# Side-chain swaps in a minibinder against a Streptomyces antitoxin

A tyrosine on a loop, next to an arginine on a strand, marks the site considered here on a Streptomyces type II toxin-antitoxin system antitoxin of the prevent-host-death family. All structures and binding effects described are computed estimates, and none has been measured.

Target sequence: MPNDALRDPSEHLRLHWGEVLADAAHRGVHREVTRNDRVVAVFVPPDWYATARRTHPAPQPQSWTSRAGREDLTRVLDAVEYEGAHATITRYGRPAAAVVPTAWYESATAASRSDDDSRS

Starting 71-residue minibinder: SRAEILAELNFYRRLYLGYRRIREQARRRLAATPAGEGAERDELQDQILDAEETMALFARLYRHYYRLYHQ

Folding the sequences together gives this model.
Amino acid sequence: MPNDALRDPSEHLRLHWGEVLADAAHRGVHREVTRNDRVVAVFVPPDWYATARRTHPAPQPQSWTSRAGREDLTRVLDAVEYEGAHATITRYGRPAAAVVPTAWYESATAASRSDDDSRS
Amino acid sequence: SRAEILAELNFYRRLYLGYRRIREQARRRLAATPAGEGAERDELQDQILDAEETMALFARLYRHYYRLYHQ
């Protein structure tokens, strides 16, 4: 079985924001975010995101400070879900997490799993 | 293994100390920021609280691995 991302409602992220960002930045945690029991976005480690972007094209991410992202999490998630935007959340001048559309995330992780099936 | 547990201890110790340094820098900037700069002061206060929350996380993780290493 592949490693499963955590899955939490958006209110959980708002309530535990610092830990969510630290988990992504330092513990390699991927976290699917739900609204009304539907996954609307994925919080991903920033190093993972940087690598994934080299092999799976993505738009220029919108940049959010940690405070702004927490205060306006609904706007971040709306941009990701409805506009296909990517976002980065920064703390202390460096990336703590990226927020990506679920379809992009699934494509990026599927591409990684099939790398050994490519032409040698 | 004991080597893997020791690596976790060192990792979380370094992270704790790094965020402590960030907190202290933000405290110094806050002390130097005039009362009329409310938005900047609020941002620095948020940085301090955020660093303290992150320090608490890594302190808990450090204590967890400390117990494992010495049991």
């Amino acid at each position: 079985m592949p490693n499963d991302a955590l899955r939490d409602p958006s209110e959980h992220l708002r309530l535990h924001w610092g830990e969510v960002l630290a988990d992504a930045a330092h513990r390699g945690v991927h976290r699917e975010v739900t609204r009304n029991d539907r996954v609307v976005a994925v919080f991903v480690p920033p190093d993972w995101y940087a690598t994934a972007r080299r092999t799976h094209p993505a738009p220029q991410p919108q940049s959010w400070t940690s405070r702004a992202g927490r205060e306006d999490l609904t706007r971040v998630l709306d941009a990701v879900e409805y506009e296909g935007a990517h976002a980065t959340i920064t703390r202390y001048g460096r990336p703590a997490a990226a927020v990506v559309p679920t379809a992009w995330y699934e494509s990026a992780t599927a591409a990684s799993r099939s790398d050994d099936d490519s032409r040698s | 293994s004991r080597a893997e547990i020791l690596a976790e201890l060192n990792f979380y110790r370094r992270l704790y100390l790094g965020y402590r340094r960030i907190r202290e820098q933000a405290r110094r900037r806050l002390a130097a920021t005039p009362a009329g700069e409310g938005a900047e002061r609020d941002e620095l206060q948020d940085q301090i609280l955020d660093a303290e929350e992150t320090m608490a996380l890594f302190a808990r993780l450090y204590r967890h691995y400390y117990r494992l290493y010495h049991q």

The binder initially meets the target's loop residue Y92, strand residue R91, and helical residues E19, A22, H26, R27 and R67. Every swap is made in the binder, and each trial builds on and is compared with the best design so far.

## Trial 1: D50Y

D50, on binder helix 2, forms a salt bridge with target R91 and both hydrogen-bonds to and rests against target Y92. Predicted affinity falls after D50Y, so the starting design stays. The variant has no reliable pose, possibly because tyrosine adds bulk while removing the charge that pairs with R91.

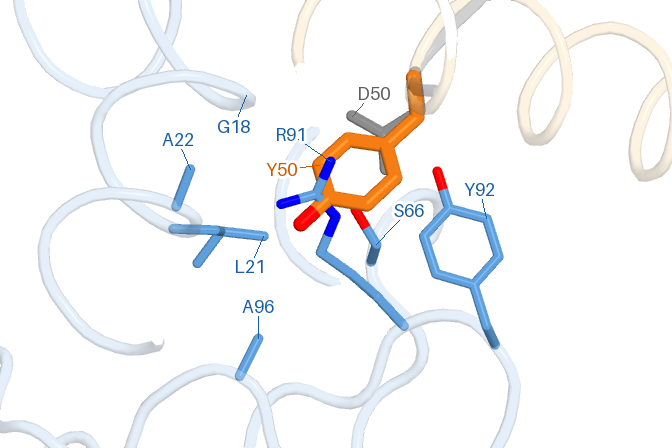
D50Y is overlaid on the earlier pose near target S66, R91 and Y92, with the old side chain gray, the new one orange and target residues blue. These views use one predicted model apiece and draw its polar contacts as dashes; the text goes by what most predictions agree on, which may be fewer bonds.

## Trial 2: Q47W

Q47, on helix 2, lies against target Y92. Q47W is predicted to make the design bind better and is carried forward. Tryptophan touches Y92 and also target G93, although binder Y12 loses its hydrogen bond to target R27. The broad indole probably covers the loop more fully.

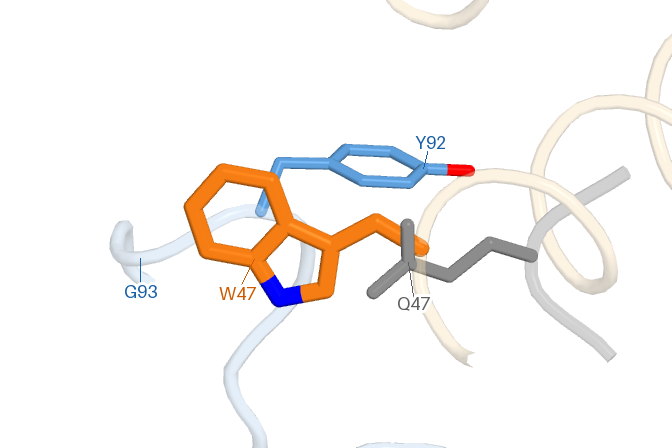
Q47W is shown with target Y92 and G93.

## Trial 3: W47Y

W47 spans target Y92 and G93. What W47Y produces is weaker predicted binding, and tryptophan stays. Tyrosine reaches only Y92, suggesting that ring size matters here.

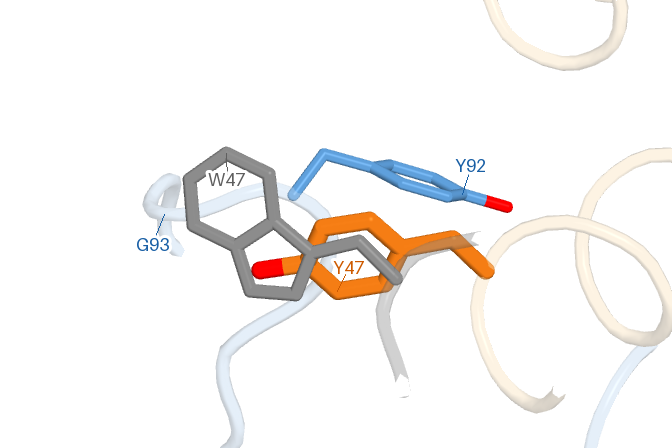
W47Y is shown with target Y92 and G93.

## Trial 4: E8Y and W47Q

E8, on helix 1, forms a salt bridge with target R27, while W47 covers Y92 and G93. Following both swaps, computed binding is reduced, and neither is kept. Y8 finds no stable partner and Q47 touches only Y92. Undoing the earlier tryptophan swap could explain the decline, leaving the effect of E8Y uncertain.

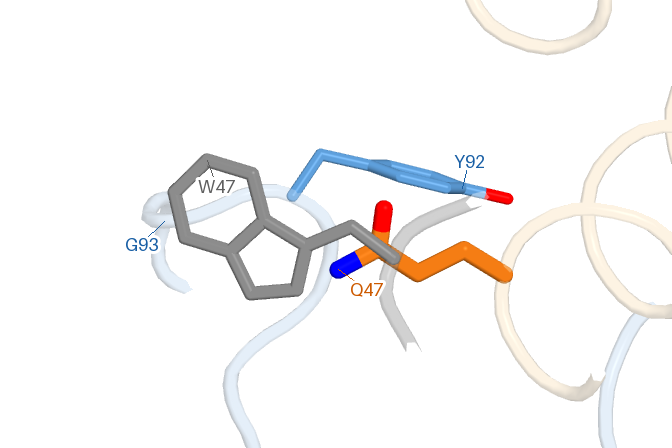
W47Q is shown with target Y92 and G93.

## Trial 5: A51W and E53R

On helix 2, A51 nestles against target Y92 with a backbone hydrogen bond, and E53 pairs with target R70. All told, the variant is expected to bind far more weakly and is dropped. Its placement is uncertain. Tryptophan may crowd Y92, or arginine may repel R70, but the effects cannot be separated.

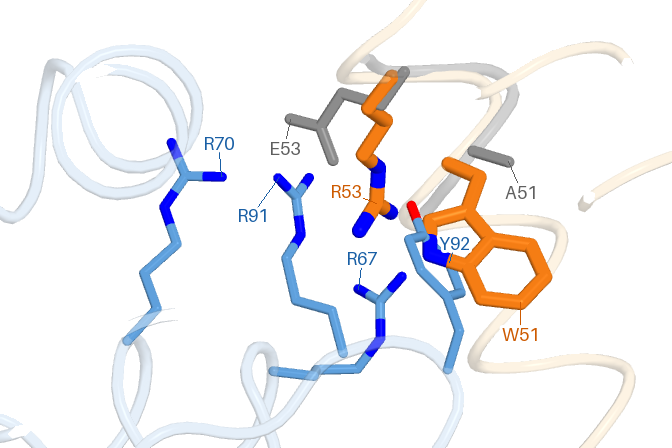
A51W and E53R are overlaid on the earlier pose beside target R67, R70, R91 and Y92.

## Trial 6: Y19W

Y19, on helix 1, hydrogen-bonds to target H26 and R91 and leans on Y92. Y19W renders the binder much less sticky in the prediction and is discarded. No dependable pose emerges, perhaps because the indole is too large for this space.

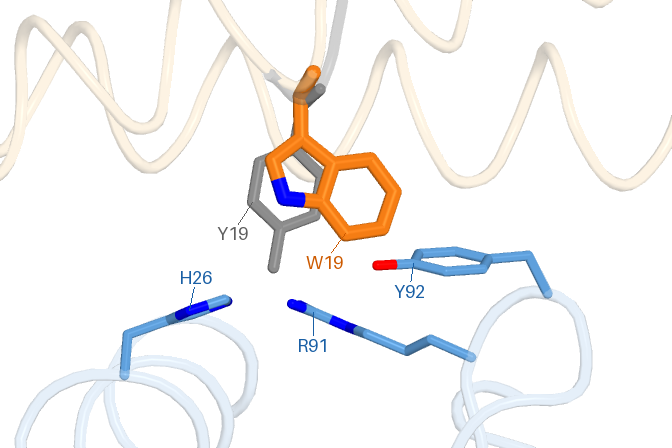
Y19W is shown with target H26, R91 and Y92.

## Trial 7: E8N

Binder E8 makes a salt bridge with target R27. Predicted affinity is essentially unchanged after E8N, and glutamate stays. Asparagine hydrogen-bonds to the same arginine, so a neutral polar partner appears sufficient.

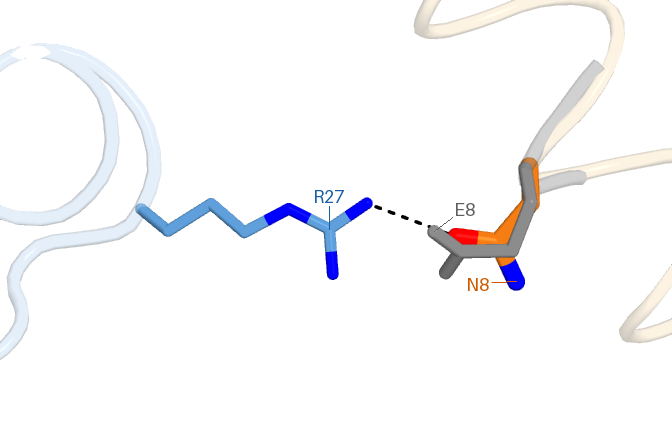
E8N is shown with target R27.

## Trial 8: Y19Q

Y19 touches target Y92 and hydrogen-bonds to H26 and R91. Y19Q makes little difference to computed binding and is not adopted. Glutamine keeps the Y92 contact and hydrogen-bonds there instead, while binder W47 loses target G93 and binder D50 loses its hydrogen bond to Y92. These changes may roughly cancel.

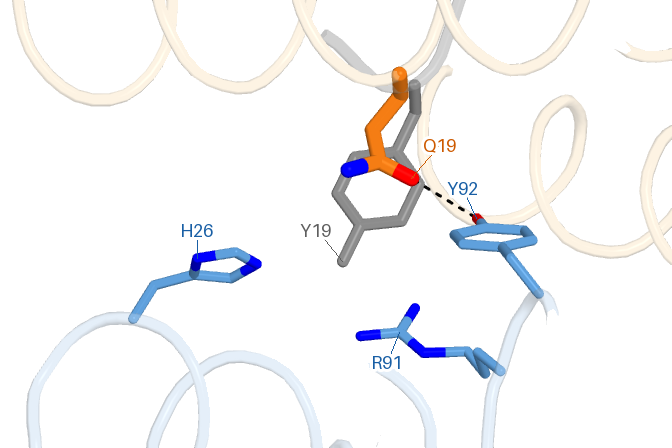
Y19Q is shown with target H26, R91 and Y92.

## Trial 9: D50S and F58L

D50 engages target R91 and Y92, and F58, farther along helix 2, rests on target A22. The pair produces much weaker predicted binding and is set aside. The binder cannot be placed with confidence. Losing the acid, the aromatic ring or both could be responsible.

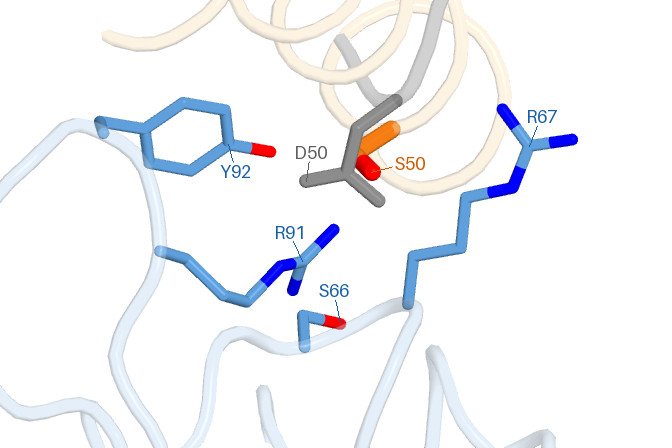
D50S is shown with target S66, R67, R91 and Y92.

## Trial 10: L15D and T54E

L15, on helix 1, contacts target H26, while T54, on helix 2, hydrogen-bonds to target R91. Following these swaps, modelled binding is sharply reduced, and neither is retained. There is no trustworthy pose. Aspartate may spoil a nonpolar contact or glutamate may be too long, but neither is tested alone.

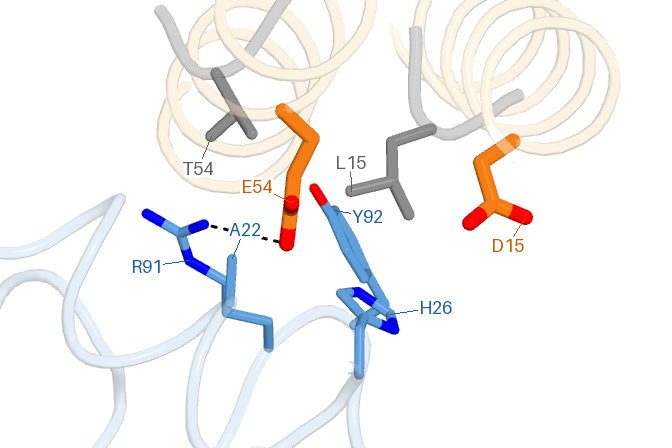
L15D and T54E are shown with target A22, H26, R91 and Y92.

## Trial 11: Y19H

Y19 sits against target Y92, with hydrogen bonds to H26 and R91. The Y19H variant is predicted to bind far more strongly and becomes the best design so far.

Histidine touches and hydrogen-bonds to Y92, and binder L49 and D50 gain contact with target R67. As with glutamine, the W47 contact with G93 and the D50 hydrogen bond to Y92 disappear. A compact ring may let helix 2 settle toward R67, which would fit the poor showing of tryptophan and the neutral result for flexible glutamine.

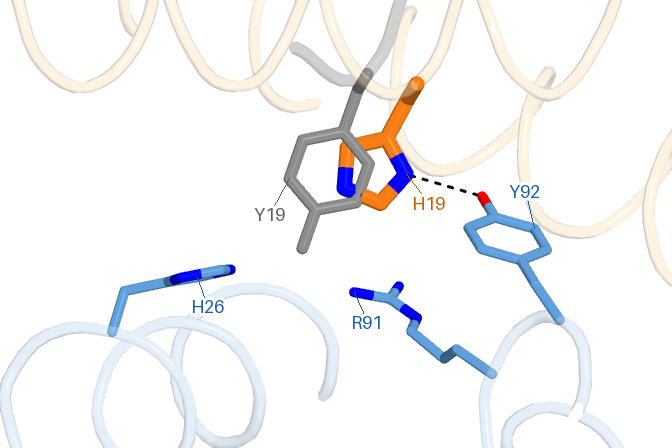
Y19H is shown with target H26, R91 and Y92.

## Trial 12: D50F

D50 now touches target R67 and Y92 and keeps its salt bridge with R91. D50F renders the binder far less sticky in the model, so aspartate stays. Phenylalanine contacts target S66, R67, R91 and Y92, but the salt bridge goes. Binder L49 also loses R67, while A51 and T54 lose their hydrogen bonds to Y92 and R91, respectively. As with D50Y, a ring seems a poor substitute for a small acid among arginines.

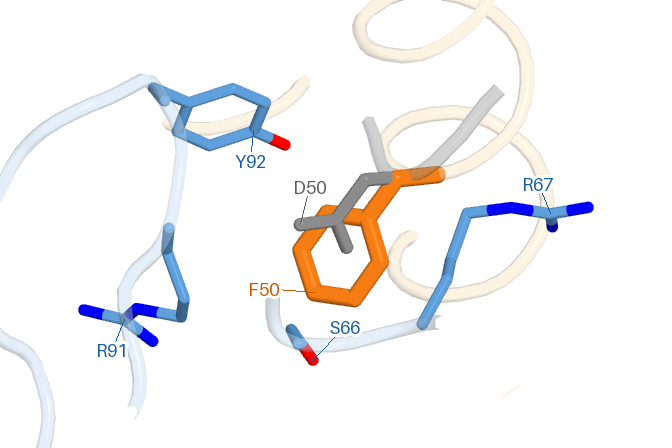
D50F is shown with target S66, R67, R91 and Y92.

## Trial 13: E53A

Binder E53 forms salt bridges with target R67 and R70. Expected affinity drops after E53A, which is not kept. Alanine makes no lasting contact, presumably lacking both the reach and the charge.

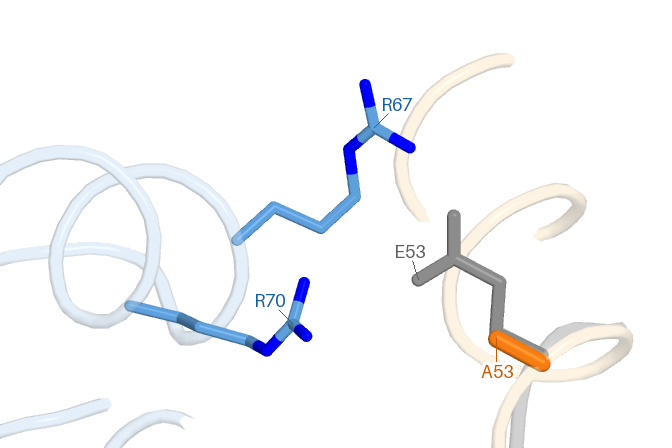
E53A is shown with target R67 and R70.

## Trial 14: L15H

Binder L15 rests against target H26. With L15H, the design is predicted to bind about as well, and leucine stays. Histidine preserves the contact, and binder F11 gains one with target A22. The position apparently tolerates some polarity.

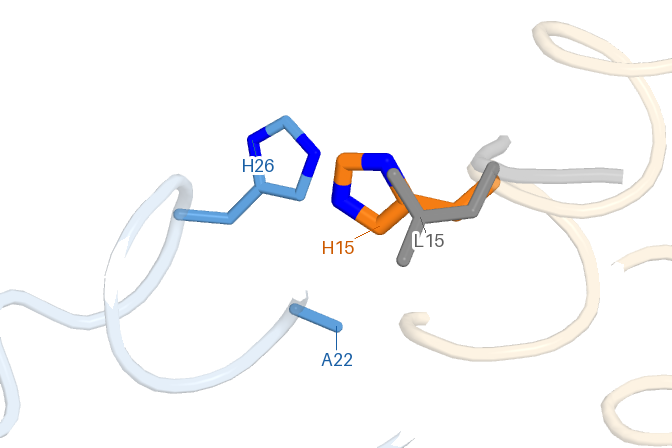
L15H is shown with target A22 and H26.

## Trial 15: F58H

Binder F58 lies on target A22. F58H produces much weaker computed binding and is dropped. Histidine only grazes target G18 and A22. These small residues probably leave a flat patch better covered by a larger, nonpolar ring.

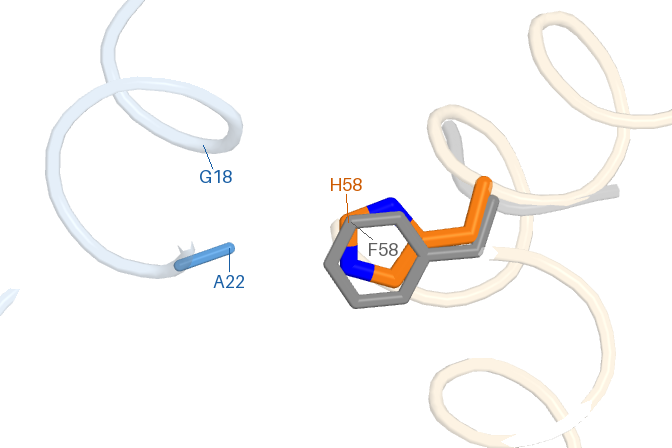
F58H is shown with target G18 and A22.

## Trial 16: W47S

At this stage W47 contacts only target Y92. Following W47S, predicted binding is greatly reduced, so tryptophan remains. The variant has no well-defined pose. Together with the glutamine and tyrosine results, this suggests that the loop favors a broad side chain even without the G93 contact.

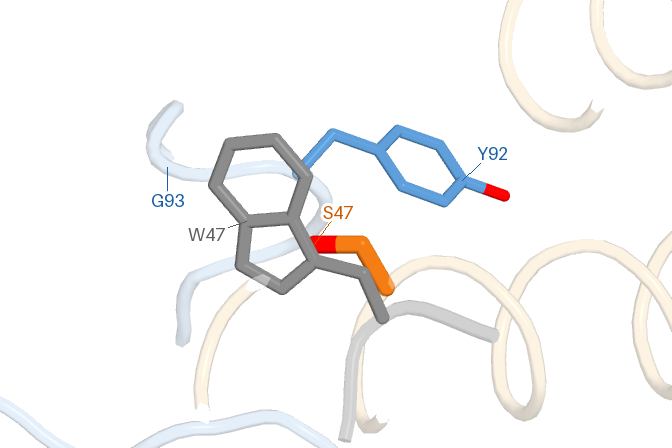
W47S is shown with target Y92 and G93.

## Trial 17: T54D and L57Y

On helix 2, T54 touches and hydrogen-bonds to target R91, while L57 contacts target G18. All told, the variant is expected to bind far more strongly, and both swaps are kept.

D54 forms a salt bridge with R91 and a hydrogen bond to Y92. Y57 lies across target E19, A22 and D23, hydrogen-bonding to D23. Binder D50 gains close contact with R91 and a backbone hydrogen bond to Y92, and E53 adds a salt bridge to R91. Meanwhile H19 loses its hydrogen bond to Y92, and D50 packing and E53 pairing with R67 are lost. More acid around R91 and wider coverage of the target helix could both help, but neither swap can be credited alone.

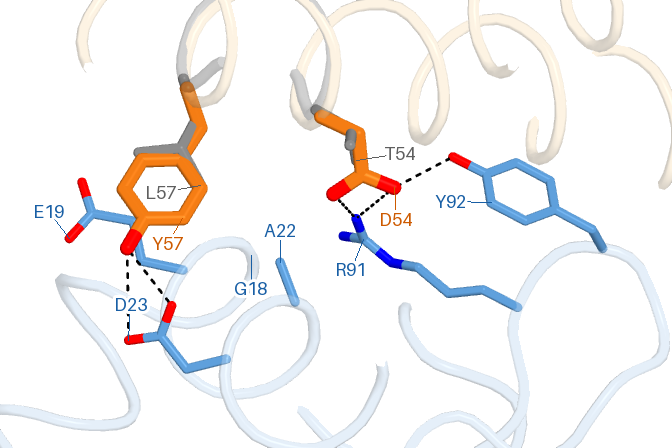
T54D and L57Y are shown with target G18, E19, A22, D23, R91 and Y92, with the old binder overlaid on the new pose.

## What the target wants from a binder

The best design overall carries Y19H, Q47W, T54D and L57Y. It has a confidently modelled interface and is predicted to bind far better than the start.

Final sequence: SRAEILAELNFYRRLYLGHRRIREQARRRLAATPAGEGAERDELQDWILDAEEDMAYFARLYRHYYRLYHQ

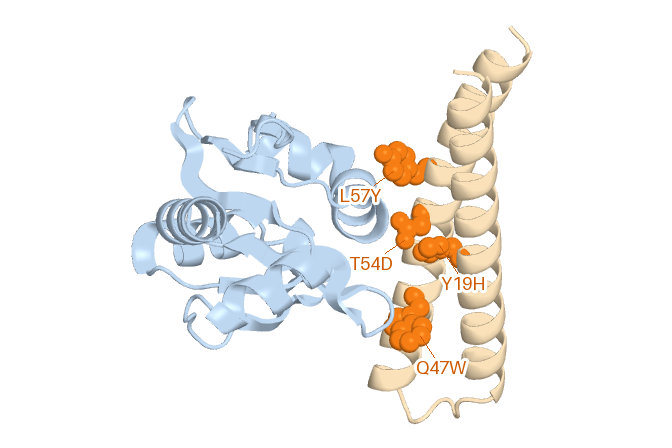
The final complex shows the target in pale blue, the binder in pale orange and side chains that differ from the start as orange spheres.

The predictions favor enclosing target Y92 with a broad tryptophan at binder position 47 and a compact histidine at 19, supported by I22 and A51. They favor acids at 50 and 53 facing target R67, R70 and R91. Against the target helix bearing A22, they favor a nonpolar ring at 58. Aspartate at 54 and a hydrogen-bonding tyrosine at 57 are supported as a pair. Positions 8 and 15 look more permissive, accepting asparagine and histidine, respectively.

The predictions argue against rings at 50, removing the acid at 53, smaller side chains at 47, tryptophan at 19 and histidine at 58. A51W with E53R, and L15D with T54E, are disfavored as combinations, with the individual causes unresolved.